# A nanobody against a Rhodocyclales anti-sigma factor antagonist

The target, an anti-sigma factor antagonist from Rhodocyclales: MSLDIARDDGQIRVRFSDELNIYTAAAVKDALLALPADGTPCRLDLGDVIEIDCAGLQVVLAALRSLPASTLEACSTPVRDCFALCGLDALLPAAPTSSGAQ

The starting nanobody: QVQLVESGGGLVQPGRSLRLSCAASGYTGNIQYMAWYRQAPGKQRELVASINILRAAYYADSVKGRFTISRDNGKNTVYLQMNSLKPEDTAVYYCNVNGDDYWGQGTQVTVSS

The two are predicted to dock like this:
């Protein structure tokens, strides 16, 4: 499991890769607890996650509960399937109908 | 196209209340993150409150206990209930979605005798 944290334009992006499961969940949780809970926007990118289980899902939900400015960004197929299996597909990111102006 | 429409501002006396609304359009499904910022003349825009899709909420210390953020996921709308308003709360209030660098016109809140 790789966890890549980058800070850019006053935002935090956390990229999860490889396995997010019972064997990696504690290390991922510890890294997320170090993030500020101060309203800084935080994008959780799960696009490179190849495997996820119930423990991994619980870590993602705990992050969303403890980081008020957190959002789910890209989600890989295993992640989407896991959310759907658990009835949580409404939490998956919505896409805008067009690009916003910056 | 994405649009943010803030409303509910006005001129009120200190100690009174206002409820702000912001409707977000151009999105499908629920928005992951919604927030209120404010900007007083000559000052930087500052975060007032935020709320994510699980309704975890953050408040700036200057408004904690007086303001309440809430959201209606079915309407992609965020609200700010502002109680016990002070002259220091005078500003243009803006909503923000998903942390994007996109801002509407805002709604003016003026707290004065």
């Amino acid at each position: 499991m790789s966890l890549d944290i980058a800070r850019d334009d006053g935002q935090i992006r956390v990229r999860f890769s490889d396995e997010l499961n019972i064997y990696t969940a504690a290390a991922v949780k510890d890294a997320l607890l170090a993030l500020p809970a101060d309203g800084t926007p935080c994008r959780l990118d799960l696009g490179d996650v190849i495997e996820i289980d119930c423990a991994g899902l619980q870590v993602v939900l705990a992050a969303l509960r403890s980081l008020p400015a957190s959002t789910l960004e890209a989600c890989s197929t295993p992640v989407r399937d896991c959310f759907a299996l658990c009835g949580l597909d409404a939490l998956l990111p919505a896409a805008p109908t067009s690009s916003g102006a910056q | 196209q994405v649009q943010l429409v803030e409303s509910g501002g006005g001129l009120v006396q200190p100690g009174r209340s206002l409820r702000l609304s912001c409707a977000a359009s151009g999105y499908t499904g629920n928005i992951q993150y919604m927030a209120w910022y404010r900007q007083a003349p000559g000052k930087q825009r500052e975060l007032v409150a935020s709320i994510n899709i699980l309704r975890a909420a953050y408040y700036a210390d200057s408004v904690k206990g007086r303001f309440t953020i809430s959201r209606d996921n079915g309407k992609n709308t965020v609200y700010l209930q502002m109680n016990s308003l002070k002259p220091e709360d005078t500003a243009v209030y803006y909503c923000n979605v998903n942390g994007d660098d996109y801002w509407g016109q805002g709604t003016q809140v003026t707290v004065s005798s």

The site combines the target's helical residues Leu64, Arg65 and Leu91, a strand from Ser70 to Leu72, and loops carrying Asp38, Pro41, Pro68 and Ala69. Numbering is sequential along each chain and follows no antibody scheme. All structures and outcomes here are computed predictions; no binding has been measured.

## 1. Q32Y + Y33F

The computed effect of Q32Y + Y33F is much tighter binding. Binder Gln32 lies against target Thr71 and Pro93 and hydrogen-bonds to the backbone of Leu72 and Leu91. Tyrosine keeps the Leu91 bond and rests on Thr71 and Leu72. Binder Phe33 retains its predecessor's contacts with target Ala69 and Thr71 and adds Pro41.

Elsewhere, binder Leu54 reaches target Arg65 and binder Asn98 reaches target Thr71, while binder Ala56 leaves target Pro68. Better aromatic packing along the strand may explain the gain. Both edits enter the working design.

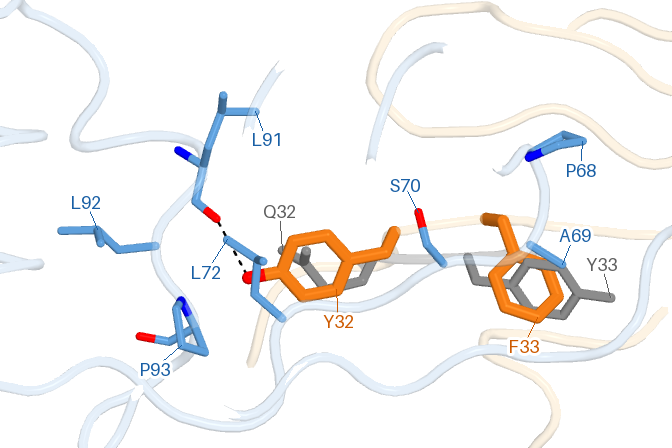
Q32Y + Y33F near target Ala69, Leu72 and Leu91, with old side chains gray, new ones orange and target residues blue. Here and below, any dashes link polar atoms that lie close in one sampled model; a bond that most other predictions lack is treated as absent in the text.

## 2. N52I + N98L

If the binder acquires N52I + N98L, the complex is expected to be far less stable. Binder Asn52 hydrogen-bonds to the target's Leu64 backbone and touches Pro68; binder Asn98 meets target Thr71 and, through its own backbone, Arg43. The variant cannot be placed reliably. Isoleucine's inability to form a side-chain hydrogen bond is one possible cause. Neither edit is kept.

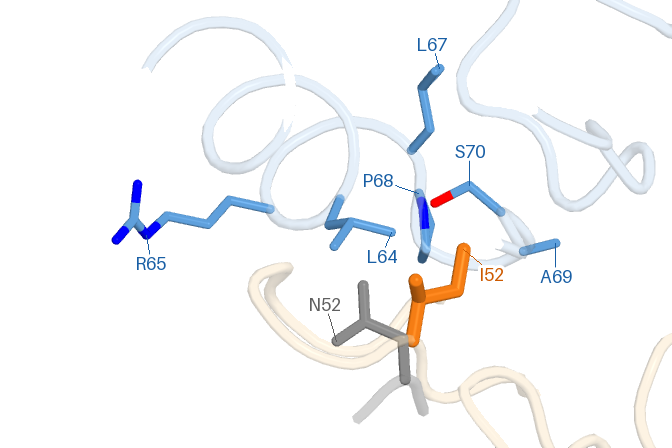
N52I, laid onto the earlier pose, beside target Leu64 and Pro68.

## 3. Y32K + G99H

The Y32K + G99H variant is predicted to bind much less strongly. Binder Tyr32 covers the target strand, and the backbone of binder Gly99 bonds to target Gln11 and Arg43. No dependable pose emerges, perhaps because lysine lacks a flat packing face or histidine restricts a backbone that glycine leaves flexible. The working design stands.

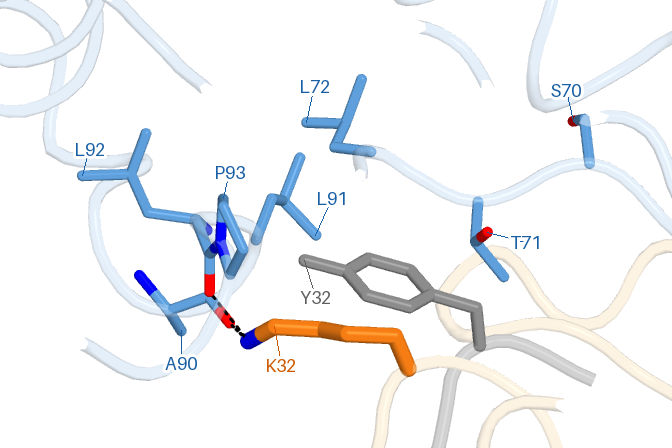
Y32K near target Thr71, Leu72 and Leu91.

## 4. Y58N + N98L

As modelled, Y58N + N98L looks like a much worse binder than the working design. The edits remove the binder's Tyr58 ring from target Asp38 and Pro68 and again replace binder Asn98; the new contacts are uncertain. N98L, shared with step 2, is a suspect but is not isolated. Both are dropped.

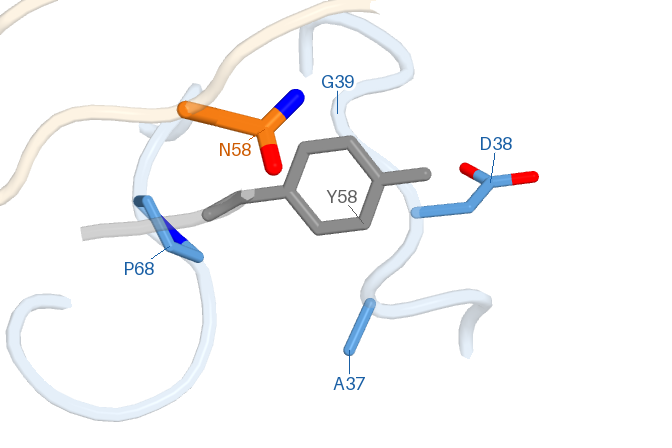
Y58N beside target Asp38 and Pro68.

## 5. T28E + Y58R

This step evaluates T28E + Y58R, and the prediction is a looser binder. Binder position 28 makes no lasting contact before or after. Binder Arg58 still meets target Asp38 and Pro68, and also touches Ala37 and bonds to its backbone. These added contacts do not explain the decline, and the pair is discarded.

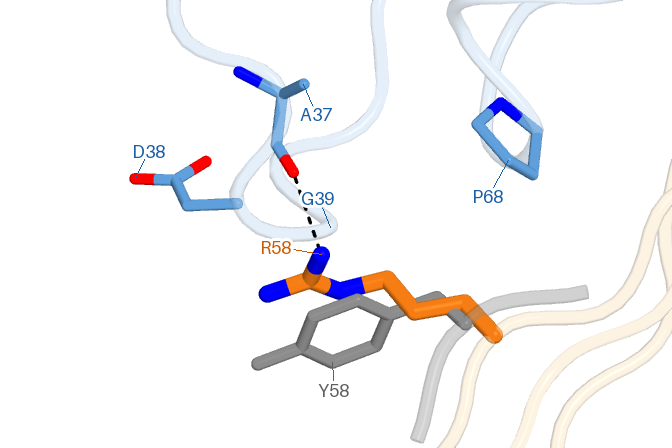
Y58R beside target Ala37, Asp38 and Pro68.

## 6. G29A + S50F

Much weaker binding is computed for G29A + S50F. Binder Gly29 only grazes target Ala94, as binder Ser50 does target Pro68, and the variant has no well-defined placement. Phenylalanine may be too large for the gap, or alanine may disturb the CDR1 loop. Neither carries forward.

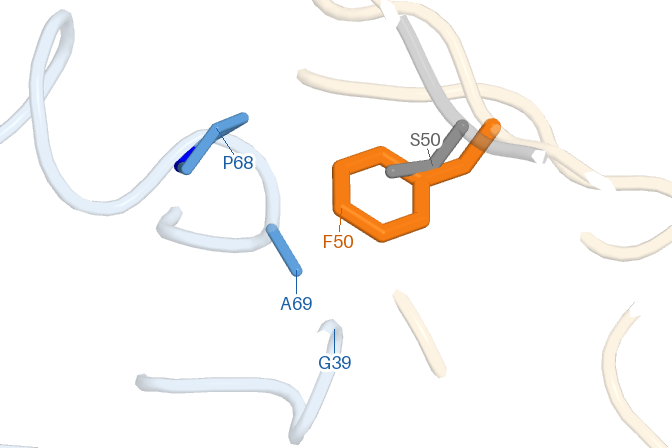
S50F near target Gly39, Pro68 and Ala69.

## 7. Y32F + L54F

With Y32F + L54F, the complex is predicted to be less stable. Binder Phe32 still lies on target Thr71 and Leu72 but, lacking the hydroxyl, loses the bond to the Leu91 backbone. Binder Phe54 meets target Leu64 and Arg65, as leucine does. The missing bond is the more evident explanation, although extra bulk at 54 could contribute. The edits are set aside.

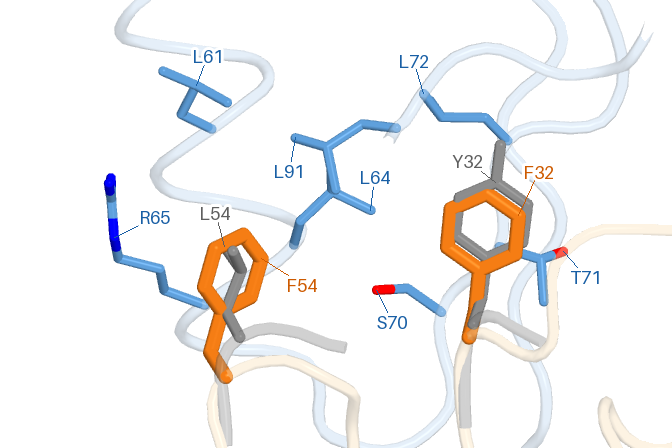
Y32F + L54F among target Leu64, Arg65, Thr71, Leu72 and Leu91.

## 8. I53F + G99Q

The I53F + G99Q variant is expected to bind far less strongly. Binder Ile53 rests on target Leu91, and binder Gly99 offers its backbone to target Gln11 and Arg43. What replaces these contacts is unresolved. As in step 3, losing glycine may strain CDR3, though a ring at 53 could also crowd the interface. The working design is unchanged.

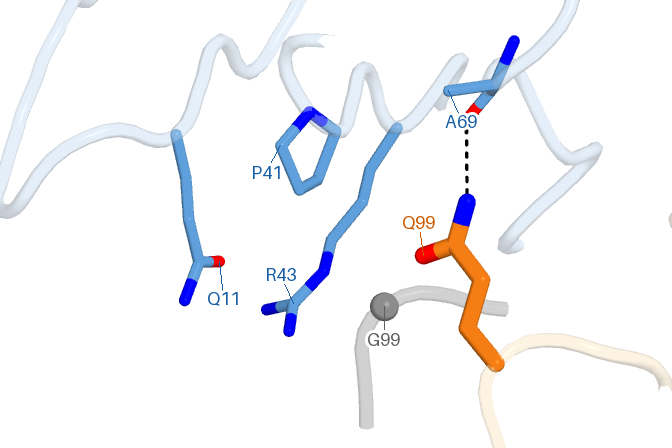
G99Q near target Gln11 and Arg43.

## 9. Y32W + F33M

In the prediction, Y32W + F33M looks like a far poorer binder. Binder Trp32 keeps tyrosine's contacts, hydrogen bond included, and adds target Leu64 and Pro93; binder Tyr58 gains a bond to the target's Asp38 backbone. Binder Met33, however, holds only target Ala69, losing Pro41 and Thr71. The ring at 33 may matter more than these gains, or tryptophan may fit awkwardly. Neither is retained.

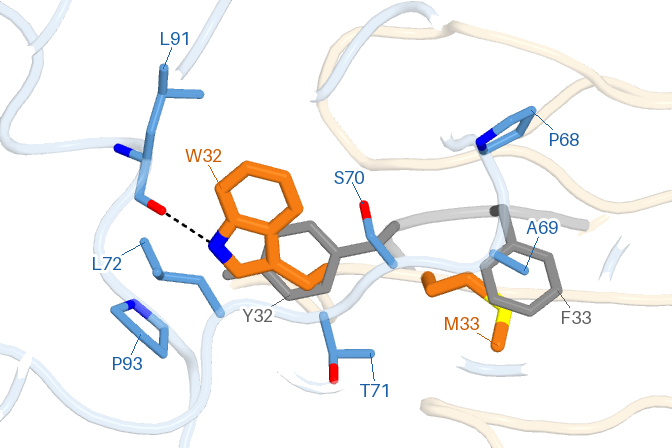
Y32W + F33M near target Ala69, Thr71, Leu91 and Pro93.

## 10. T28R + F33I

Under evaluation is T28R + F33I, which gives a much looser binder in the model. Binder Thr28 has no regular partner, whereas binder Phe33 spans target Pro41, Ala69 and Thr71. The variant's pose is uncertain, but the result fits the idea that an aliphatic chain replaces that ring poorly. Both edits are dropped.

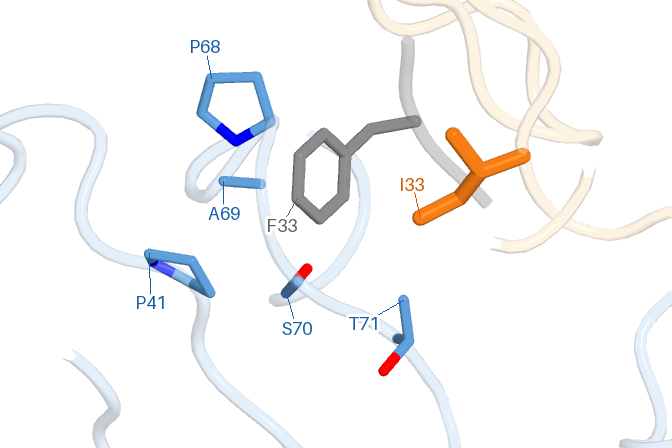
F33I beside target Pro41, Ala69 and Thr71.

## 11. S50N + Y58N

Computed binding is essentially unaltered by S50N + Y58N. Binder Asn50 turns a glancing contact with target Pro68 into a hydrogen bond to its backbone. Binder Asn58 keeps tyrosine's partners and bonds to the target's Asp38 backbone. The new bonds may merely repay the cost of displacing water. Tolerance of Y58N here points toward N98L in step 4, unless Asn50 compensates. The working design stays.

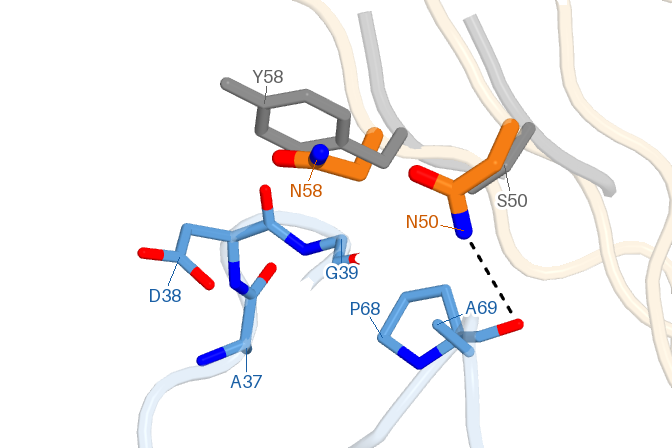
S50N + Y58N near target Asp38, Pro68 and Ala69.

## 12. Y32I + S50W

Should the binder take Y32I + S50W, the modelled complex becomes much less stable. Isoleucine offers neither the ring nor the hydroxyl of binder Tyr32, and tryptophan, like phenylalanine in step 6, adds bulk near target Pro68. Without a credible pose, either could be responsible. Neither is adopted.

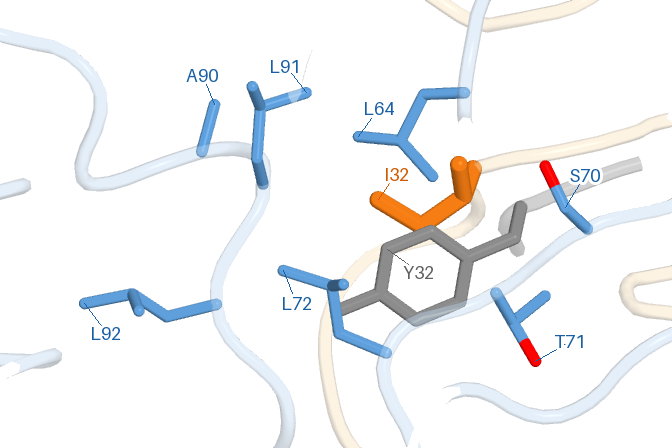
Y32I near target Thr71, Leu72 and Leu91.

## 13. F33K + Y58F

The F33K + Y58F variant is predicted to bind much more weakly. Its contacts cannot be assigned. Binder position 58 loses only a hydroxyl, so the likelier cause is the charged chain replacing the binder's Phe33 ring over target Pro41 and Ala69, both nonpolar. The pair is discarded.

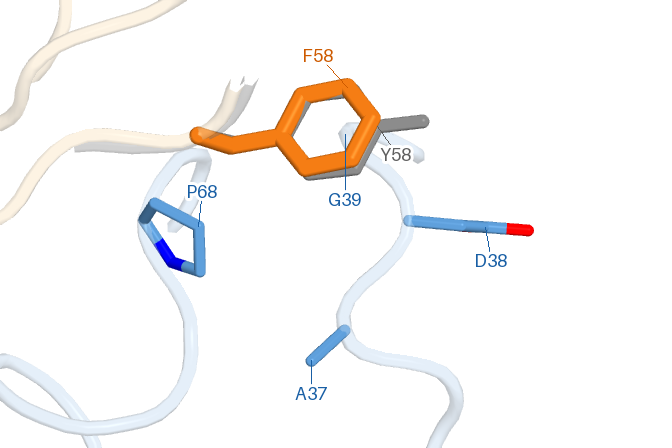
Y58F, laid onto the earlier pose, beside target Asp38 and Pro68.

## 14. R55L + Y58V

As modelled, R55L + Y58V looks like a better binder than the working design. Binder position 55 has no persistent target contact as arginine or leucine. Binder Val58 meets target Asp38 and Pro68 just as tyrosine does, so a ring seems unnecessary there. The contacts leave the gain unexplained. Both edits join the working design.

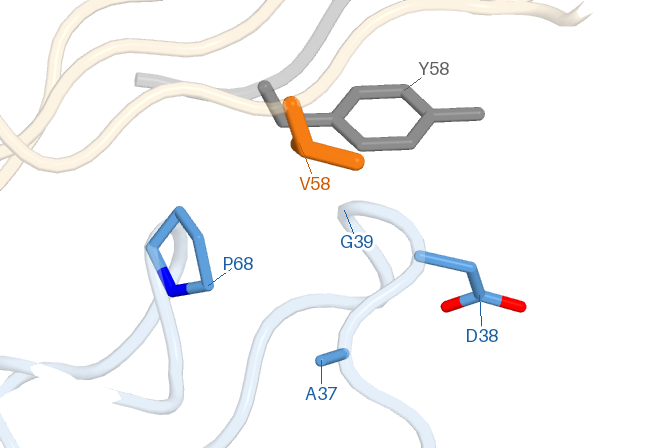
Y58V beside target Asp38 and Pro68.

## 15. N30L + S50V

This step evaluates N30L + S50V, and a much tighter binder is predicted. Binder Asn30 hydrogen-bonds to the backbone of target Ala90 and Leu92; leucine trades these bonds for packing against Leu91. Binder Val50 settles onto target Pro68 and Ala69, which serine only brushes, and binder Ala56 regains target Pro68. Both edits plausibly bury more nonpolar surface, and both carry forward.

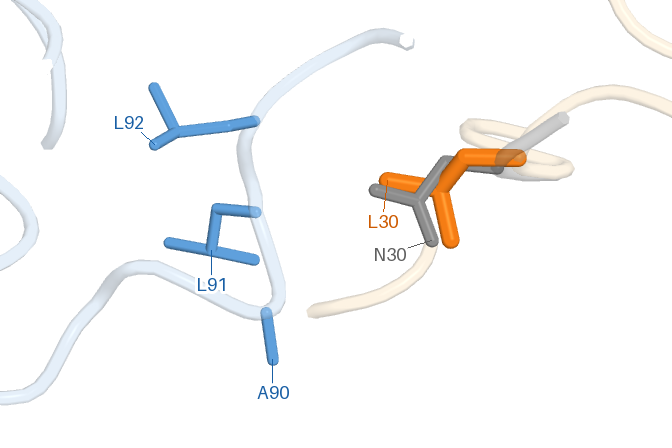
N30L beside target Ala90, Leu91 and Leu92.

## 16. N52D + A56V

Far weaker binding is computed for N52D + A56V. The binder's Asn52 amide can donate a hydrogen bond to the target's Leu64 backbone, which charged aspartate cannot. Binder Ala56 sits against target Arg65 and Pro68, where valine may lack room. No trustworthy pose distinguishes these possibilities, and neither edit is kept.

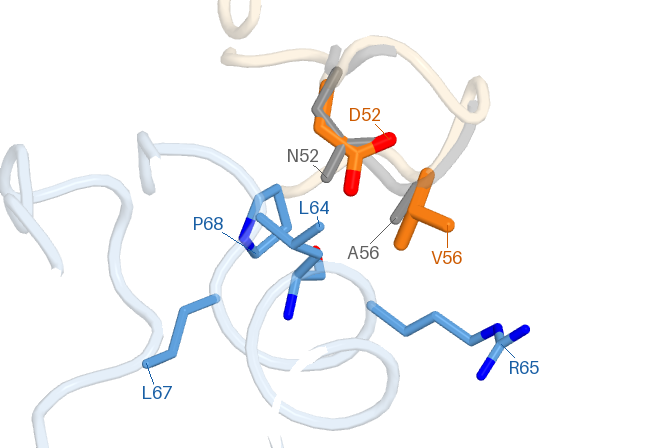
N52D + A56V, laid onto the earlier pose, near target Leu64, Arg65 and Pro68.

## 17. F33W + A57E

With F33W + A57E, the complex is expected to be about as stable as before. Binder Phe33 now covers target Pro41, Ala69, Ser70 and Thr71; tryptophan gives up Thr71 but bonds to the Ala69 backbone. Binder position 57 only skims target Pro68 either way, while binder Asn52 gains a bond to that proline's backbone. A larger ring appears tolerated at 33, but the working design remains.

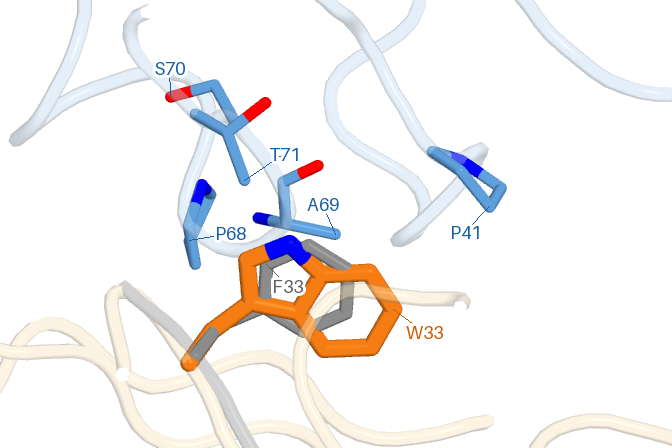
F33W among target Pro41, Ala69, Ser70 and Thr71.

## What the target wants from a binder

The best design carries N30L + Q32Y + Y33F + S50V + R55L + Y58V and is predicted to bind far better than the start: QVQLVESGGGLVQPGRSLRLSCAASGYTGLIYFMAWYRQAPGKQRELVAVINILLAAVYADSVKGRFTISRDNGKNTVYLQMNSLKPEDTAVYYCNVNGDDYWGQGTQVTVSS

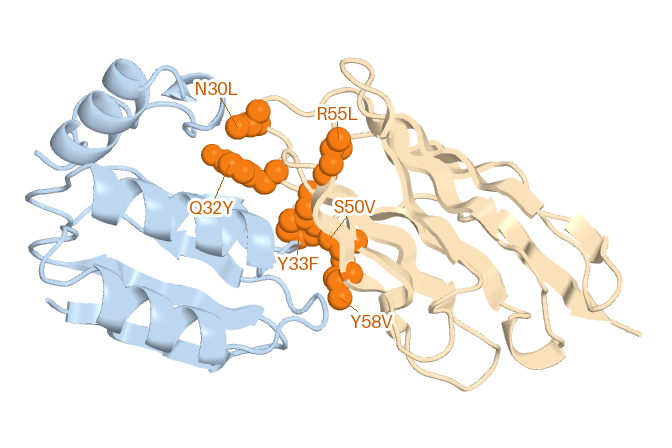
The final complex, with the target pale blue, the binder pale orange and side chains that differ from the start as orange spheres.

Because edits come in pairs, preferences at single positions are inferences. The predictions favor two aromatic binder residues along the target strand: Tyr32, whose hydroxyl reaches the target's Leu91 backbone, and phenylalanine or tryptophan at 33. They also favor aliphatic packing, with binder Leu30 and Ile53 on target Leu91, binder Leu54 on target Leu64 and Arg65, and the binder's compact Val50, Ala56 and Val58 around target Pro68. Binder Asn52 supplies a hydrogen-bond donor, and the CDR3 residues Asn98 and Gly99 appear best left alone.

The predictions disfavor variants with nonaromatic residues at binder positions 32 or 33, large rings at 50, or no donor at 52. Added contacts and hydrogen bonds do not by themselves improve predicted binding.